A phenylalanine on a surface helix sat at the heart of this site on a bacterial antibiotic biosynthesis monooxygenase, with charged residues to one side and small alanines to the other. All structures and binding effects here were model predictions, and experiments might show something different.

Target sequence: MLVNLVFVEVKPDKREEFRFATFANAAESRKESGIARFDVLEEKAEPFRFVLIEVFRDTEAEKKHKETAHYKKWRETVEPMMADDRKSVSCLSIDPPDPEW

Starting minibinder, 83 residues: SLEEELLEENKRILREAGLDPEKIEDLLRRVIRELFRSDDPEAILRALDPGVLGIFFPEASDEKLERVAERMQEAGRRIRARQ

Predicted complex (target, then binder):
């Protein structure tokens, strides 16, 4: 599996707007057959900092995700809410096996 | 309950705008639950904005989404005030 860890820090007064925009994008993303998981986490100590766990079945699935209307609208909507450039780490899963994701 | 009343009102607002409420129902239930439990309800209402609606309804015009967001926020203020 291709696993992206996405780290986002938002402006404190935009926390709720970011949460709900990202809930919406996650819900639409989980309908994509190429997406195994799409998790939204907030940091326990710093709840204006978020971690997205995006699990794609392959690189083509990630490419298709970035072409969707919901992803493009999410990017447009949330970009002005960010306090800093978002950072990501691209990973390959090694455990559990692919069907267990 | 007031939460169910607001949910049905939000669904009515969406249908009147030609938008399918089924696409957004899970988000609406989350927003409403938080609205009735928040110490800062205006932050919750403001978060239900045209951008969020546009993620579910990308073909809807910005003008339509702005009107829908305003109506939903006003309904939320009115119904929560009865709590």
């Amino acid at each position: 599996m291709l696993v992206n860890l996405v780290f986002v820090e938002v402006k404190p007064d935009k926390r709720e707007e970011f949460r709900f925009a990202t809930f919406a994008n996650a819900a639409e993303s989980r309908k994509e057959s190429g997406i195994a998981r799409f998790d939204v986490l907030e940091e326990k100590a710093e709840p204006f900092r978020f971690v997205l766990i995006e699990v794609f079945r392959d690189t083509e699935a990630e490419k298709k995700h970035k072409e969707t209307a919901h992803y493009k609208k999410w990017r447009e909507t949330v970009e002005p809410m960010m306090a800093d450039d978002r950072k990501s780490v691209s990973c390959l899963s090694i455990d559990p096996p692919d069907p267990e994701w | 309950s007031l939460e169910e009343e607001l949910l049905e009102e939000n669904k009515r607002i969406l249908r009147e705008a030609g938008l399918d409420p089924e696409k957004i129902e899970d988000l609406l239930r989350r927003v409403i639950r938080e609205l009735f439990r928040s110490d800062d309800p205006e932050a919750i209402l403001r978060a239900l904005d045209p951008g969020v609606l546009g993620i579910f309804f990308p073909e809807a015009s910005d003008e339509k989404l702005e009107r829908v967001a305003e109506r939903m926020q006003e309904a939320g203020r009115r119904i929560r005030a009865r709590q």

The binder initially surrounded that phenylalanine, target F20, with V31, E34, I44, A47 and V52. Each variant was made from the template, meaning the best design at that point.

## E3R

Between the template and the E3R variant, neither was predicted to be the better binder. Position 3, in the binder's first helix, had no steady contact with the target as either residue, which probably explained why reversing its charge mattered so little. E3 stayed.

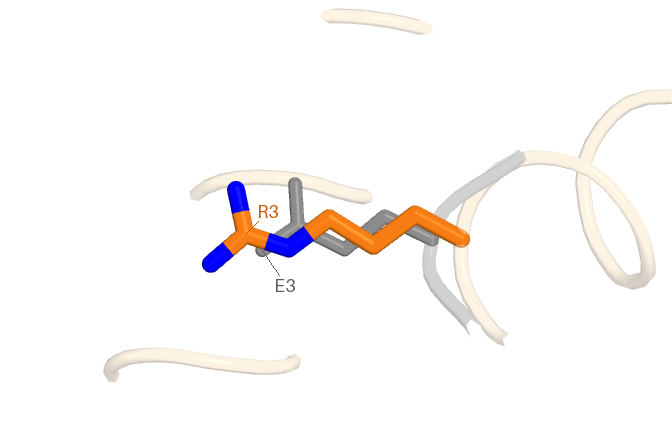
E3R, with the old side chain in gray and the new in orange; target residues, blue in other close-ups, were too distant to draw. The close-ups each come from a single predicted structure, whose polar contacts are dashed; the text goes by what most predictions agree on, which may be fewer bonds.

## D49N

With D49N, the modelled complex became far more stable. In a binder loop, D49 had grazed target E17, and N49 grazed both E17 and T77. Removing a negative charge beside a glutamate plausibly relieved repulsion. Binder R46 also gained contact with E17, while binder A47 lost target E16 and E17, and V52 lost target F20. This variant became the template.

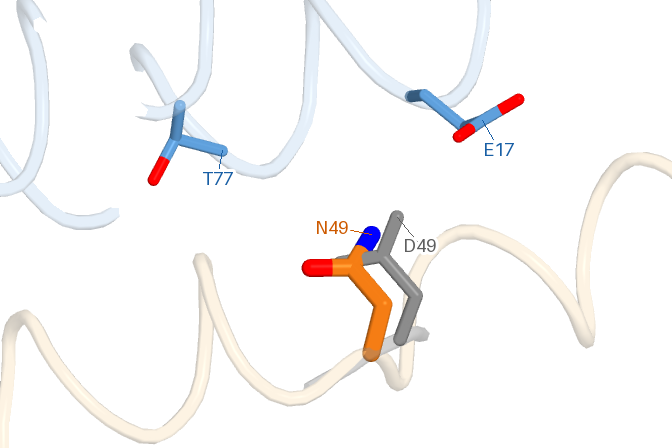
D49N beside target E17 and T77.

## V31N

Given V31N, the model expected improved binding. Both side chains lay against target F20 from the binder's second helix, so that contact alone did not explain the gain. The binder may have settled differently: its A47 and V52 regained target E16 and F20 respectively, although its R46 lost a salt bridge to E17. The change was carried forward with D49N.

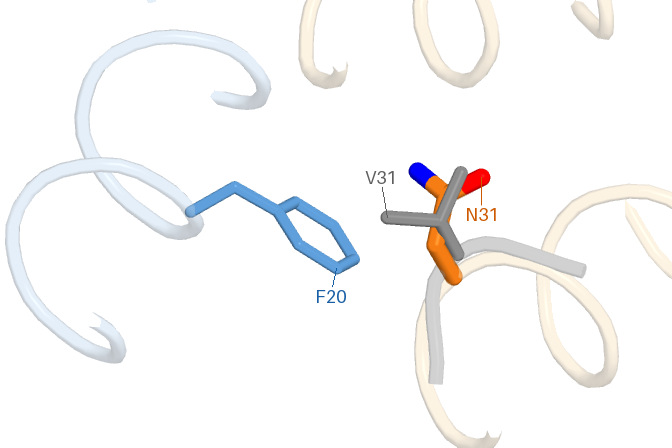
V31N next to target F20.

## E34N

Introduced into the template, E34N produced a large loss in predicted binding. E34, on the binder's second helix, had formed a salt bridge with target R19 and rested against F20. The shorter, neutral asparagine held no steady contact, and binder R30 lost F20 too. Those interactions apparently outweighed any repulsion between E34 and nearby target E16, so the glutamate stayed.

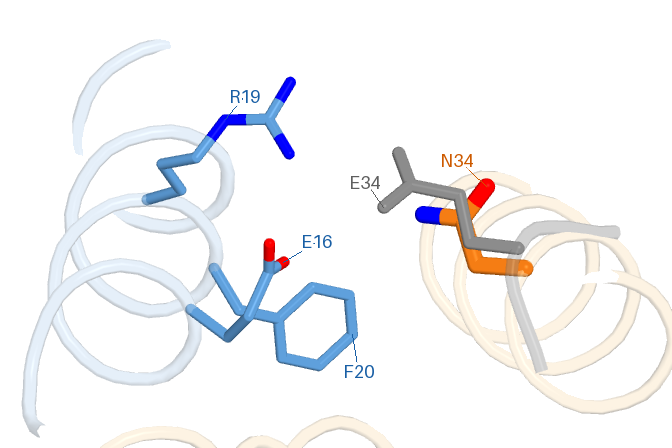
E34N with target E16, R19 and F20.

## G51R

Of the template and the G51R variant, the better predicted binder was the template. G51, in the binder's fourth helix, had only brushed target K73 and T77. Arginine leaned on T77 and made a salt bridge to target E17, which also gained a hydrogen bond from binder N49 but lost its packing with binder R46. Fitting a long side chain here may have cost more than the new pairings returned.

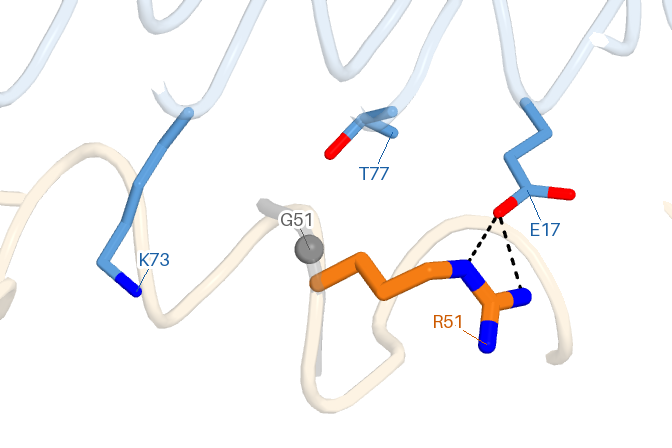
G51R among target E17, K73 and T77.

## L27N

Once the binder acquired L27N, the computed complex was far less stable. From the second helix, leucine had covered target F20, F23 and A24, whereas asparagine hardly reached them. A shorter, polar side chain probably left this hydrophobic patch poorly covered, and L27 was retained.

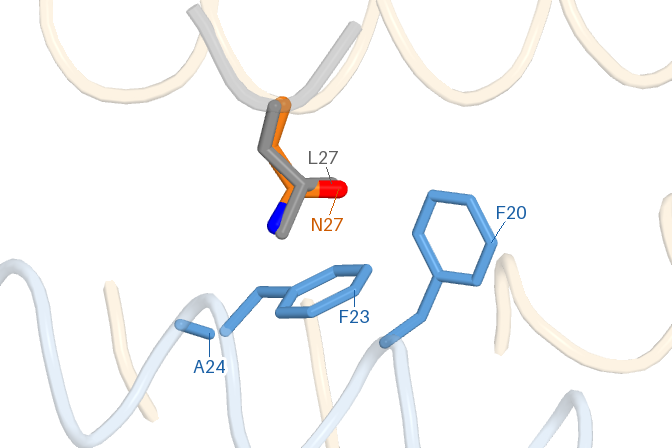
L27N facing target F20, F23 and A24.

## I55Y

For I55Y, the model expected greatly diminished binding. I55, on the binder's fourth helix, had nestled among A21, A24, H70, K73 and W74, between two helical stretches of the target. The tyrosine variant could not be placed with confidence. Its ring may have been too bulky, but there were no reliable new contacts to support that reading.

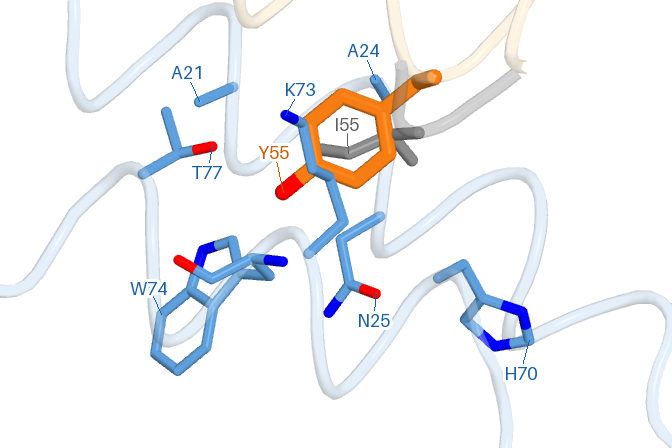
I55Y with target residues including A21, A24, H70 and W74.

## I55E

Putting I55E into the template caused a large drop in predicted binding. Isoleucine's packing between the target helices again gave way to an uncertain binding arrangement. Burying a carboxylate against alanines and a tryptophan would probably be costly, even with target K73 nearby. The template kept I55.

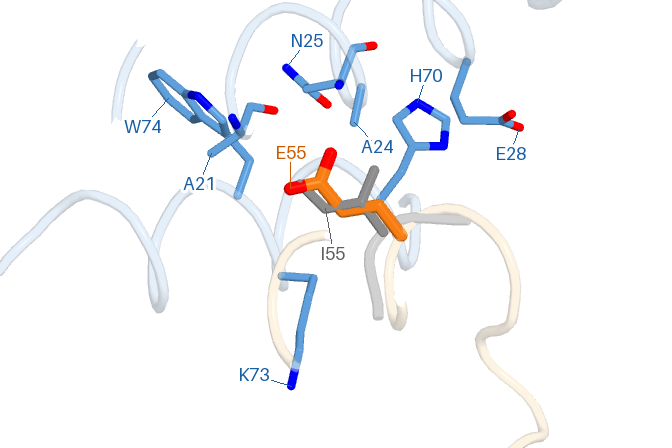
I55E with target residues including A24, E28, K73 and W74.

## G51A

Compared with the G51A variant, the template was predicted to bind better. The added methyl group turned glycine's glancing approach into packing against target T77, so the contacts offered no obvious reason for the loss. Together with G51R, this suggested that the position favored glycine's small size or backbone freedom.

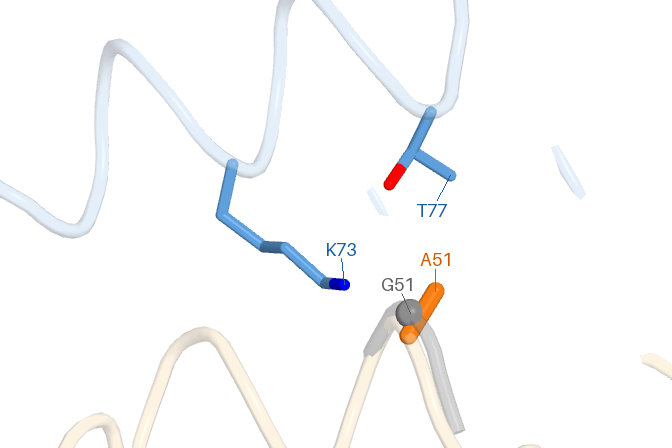
G51A near target K73 and T77.

## N49T

With N49T, the modelled complex remained about as stable as before. Threonine packed against target E17 and hydrogen-bonded to it, where asparagine had only skimmed it. However, binder L27, A43 and R46 lost contact with target A24, E16 and E17 respectively. The tie fitted the idea that shedding the original negative charge mattered most at this loop position. N49 stayed.

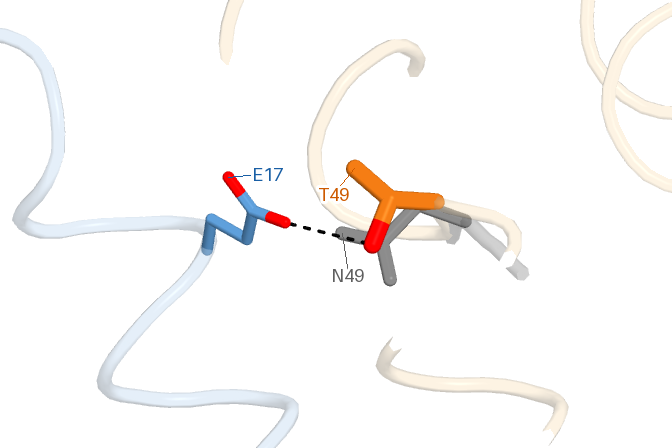
N49T beside target E17.

## G54W

Given G54W, the model expected weaker binding. Glycine in the binder's fourth helix had scarcely met target K73, while tryptophan lay against both K73 and A69. Meanwhile, binder I55 lost target A21 and H70, and binder P58 lost A69. The large ring seemed to gain its contacts at its neighbors' expense, and it was not kept.

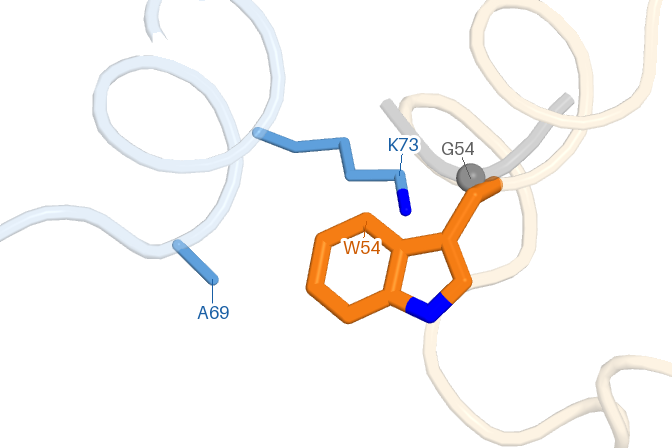
G54W alongside target A69 and K73.

## N31S

In the template, N31S produced a steep loss of predicted binding. Serine still touched target F20, and binder I44 gained contact with that ring, but binder L27 and R30 both lost it. L27 also lost target A24. Since asparagine had outperformed both valine and serine, its particular size and amide group may have helped seat the second helix; polarity alone did not seem sufficient.

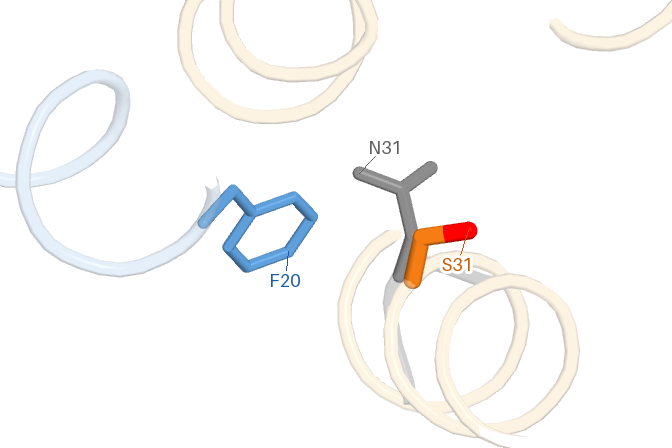
N31S next to target F20.

## A43F

Of the template and the A43F variant, the model favored the template. A43, in the binder's third helix, had rested on target E16, and phenylalanine extended that contact to D13. Both target residues were acidic, making them plausibly poor partners for a large hydrophobic ring.

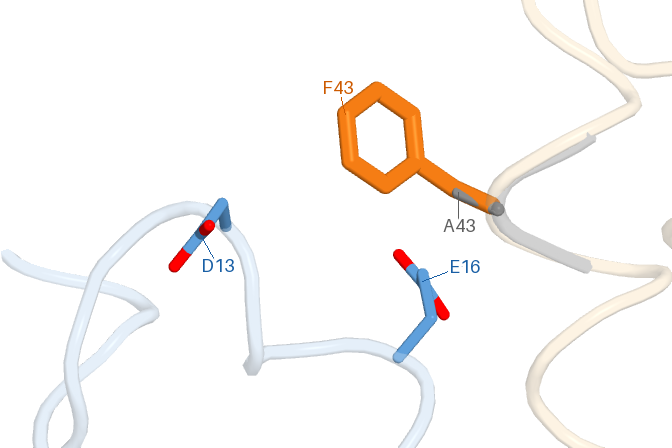
A43F near target D13 and E16.

## I55M

When the binder took on I55M, the predicted complex became much less stable. Methionine kept all of isoleucine's target partners and added N25. Among other shifts, binder R30 and E34 lost target F20 while binder L48 gained it. The longer, more flexible chain may have fitted less snugly than branched isoleucine and disturbed the wider interface.

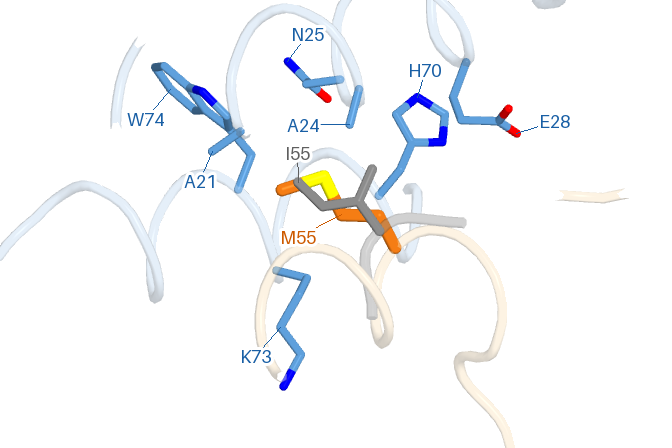
I55M with target residues including A21, A24, N25 and W74.

## I55S

For I55S, the model expected diminished binding. Of isoleucine's target partners, serine retained only A24, probably leaving the pocket underfilled. New salt bridges, from binder R46 to target E17 and binder D62 to target K73, may have softened the loss, which was milder than with the other replacements here. I55 stayed.

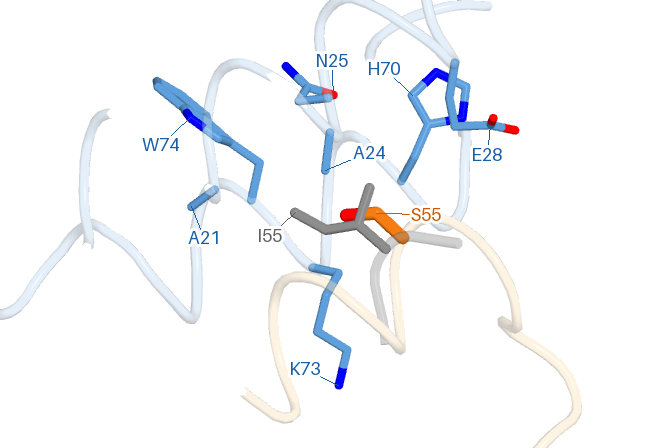
I55S with target residues including A24, H70, K73 and W74.

## A43K

Introducing A43K made essentially no net difference to predicted binding. Like alanine, lysine lay against target E16, without forming a salt bridge, and binder R46 lost its packing on target E17. A flexible, positive side chain apparently suited this acidic edge better than phenylalanine had, but it offered no advantage, so A43 remained.

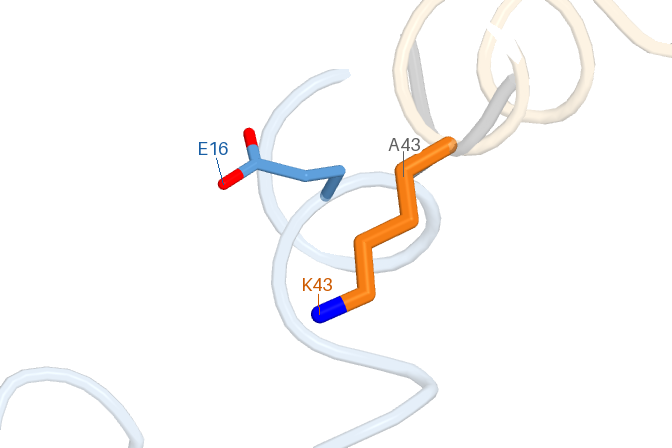
A43K beside target E16.

## What the predictions favored

The best design was D49N+V31N, predicted to bind far better than the start, with a confidently modelled interface.

Final sequence: SLEEELLEENKRILREAGLDPEKIEDLLRRNIRELFRSDDPEAILRALNPGVLGIFFPEASDEKLERVAERMQEAGRRIRARQ

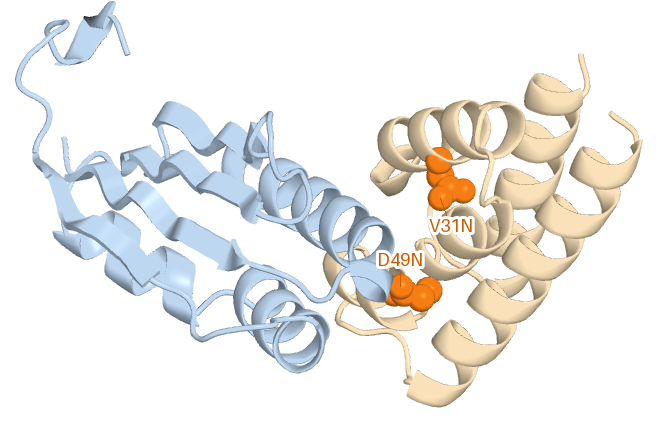
The final complex, with the target in pale blue, the binder in pale orange and the side chains changed by D49N+V31N as orange spheres.

The predictions favored two hydrophobic anchors on the binder: leucine at 27 across target F20, F23 and A24, and isoleucine at 55 between the target helices. They also favored glutamate at 34 to pair with target R19, asparagine at 31 against F20, and a neutral polar residue, asparagine or threonine, at 49 near target E17. Binder positions 51 and 54 did best as glycine, while 43 accepted alanine or lysine.

The things to avoid, by these predictions, were a negative charge at binder position 49, shorter polar replacements at 27, 31 or 34, an aromatic ring at 43, and added bulk at 51 or 54. At 55, even hydrophobic methionine fared poorly despite reaching more of the target, suggesting that fit mattered more than extra contact.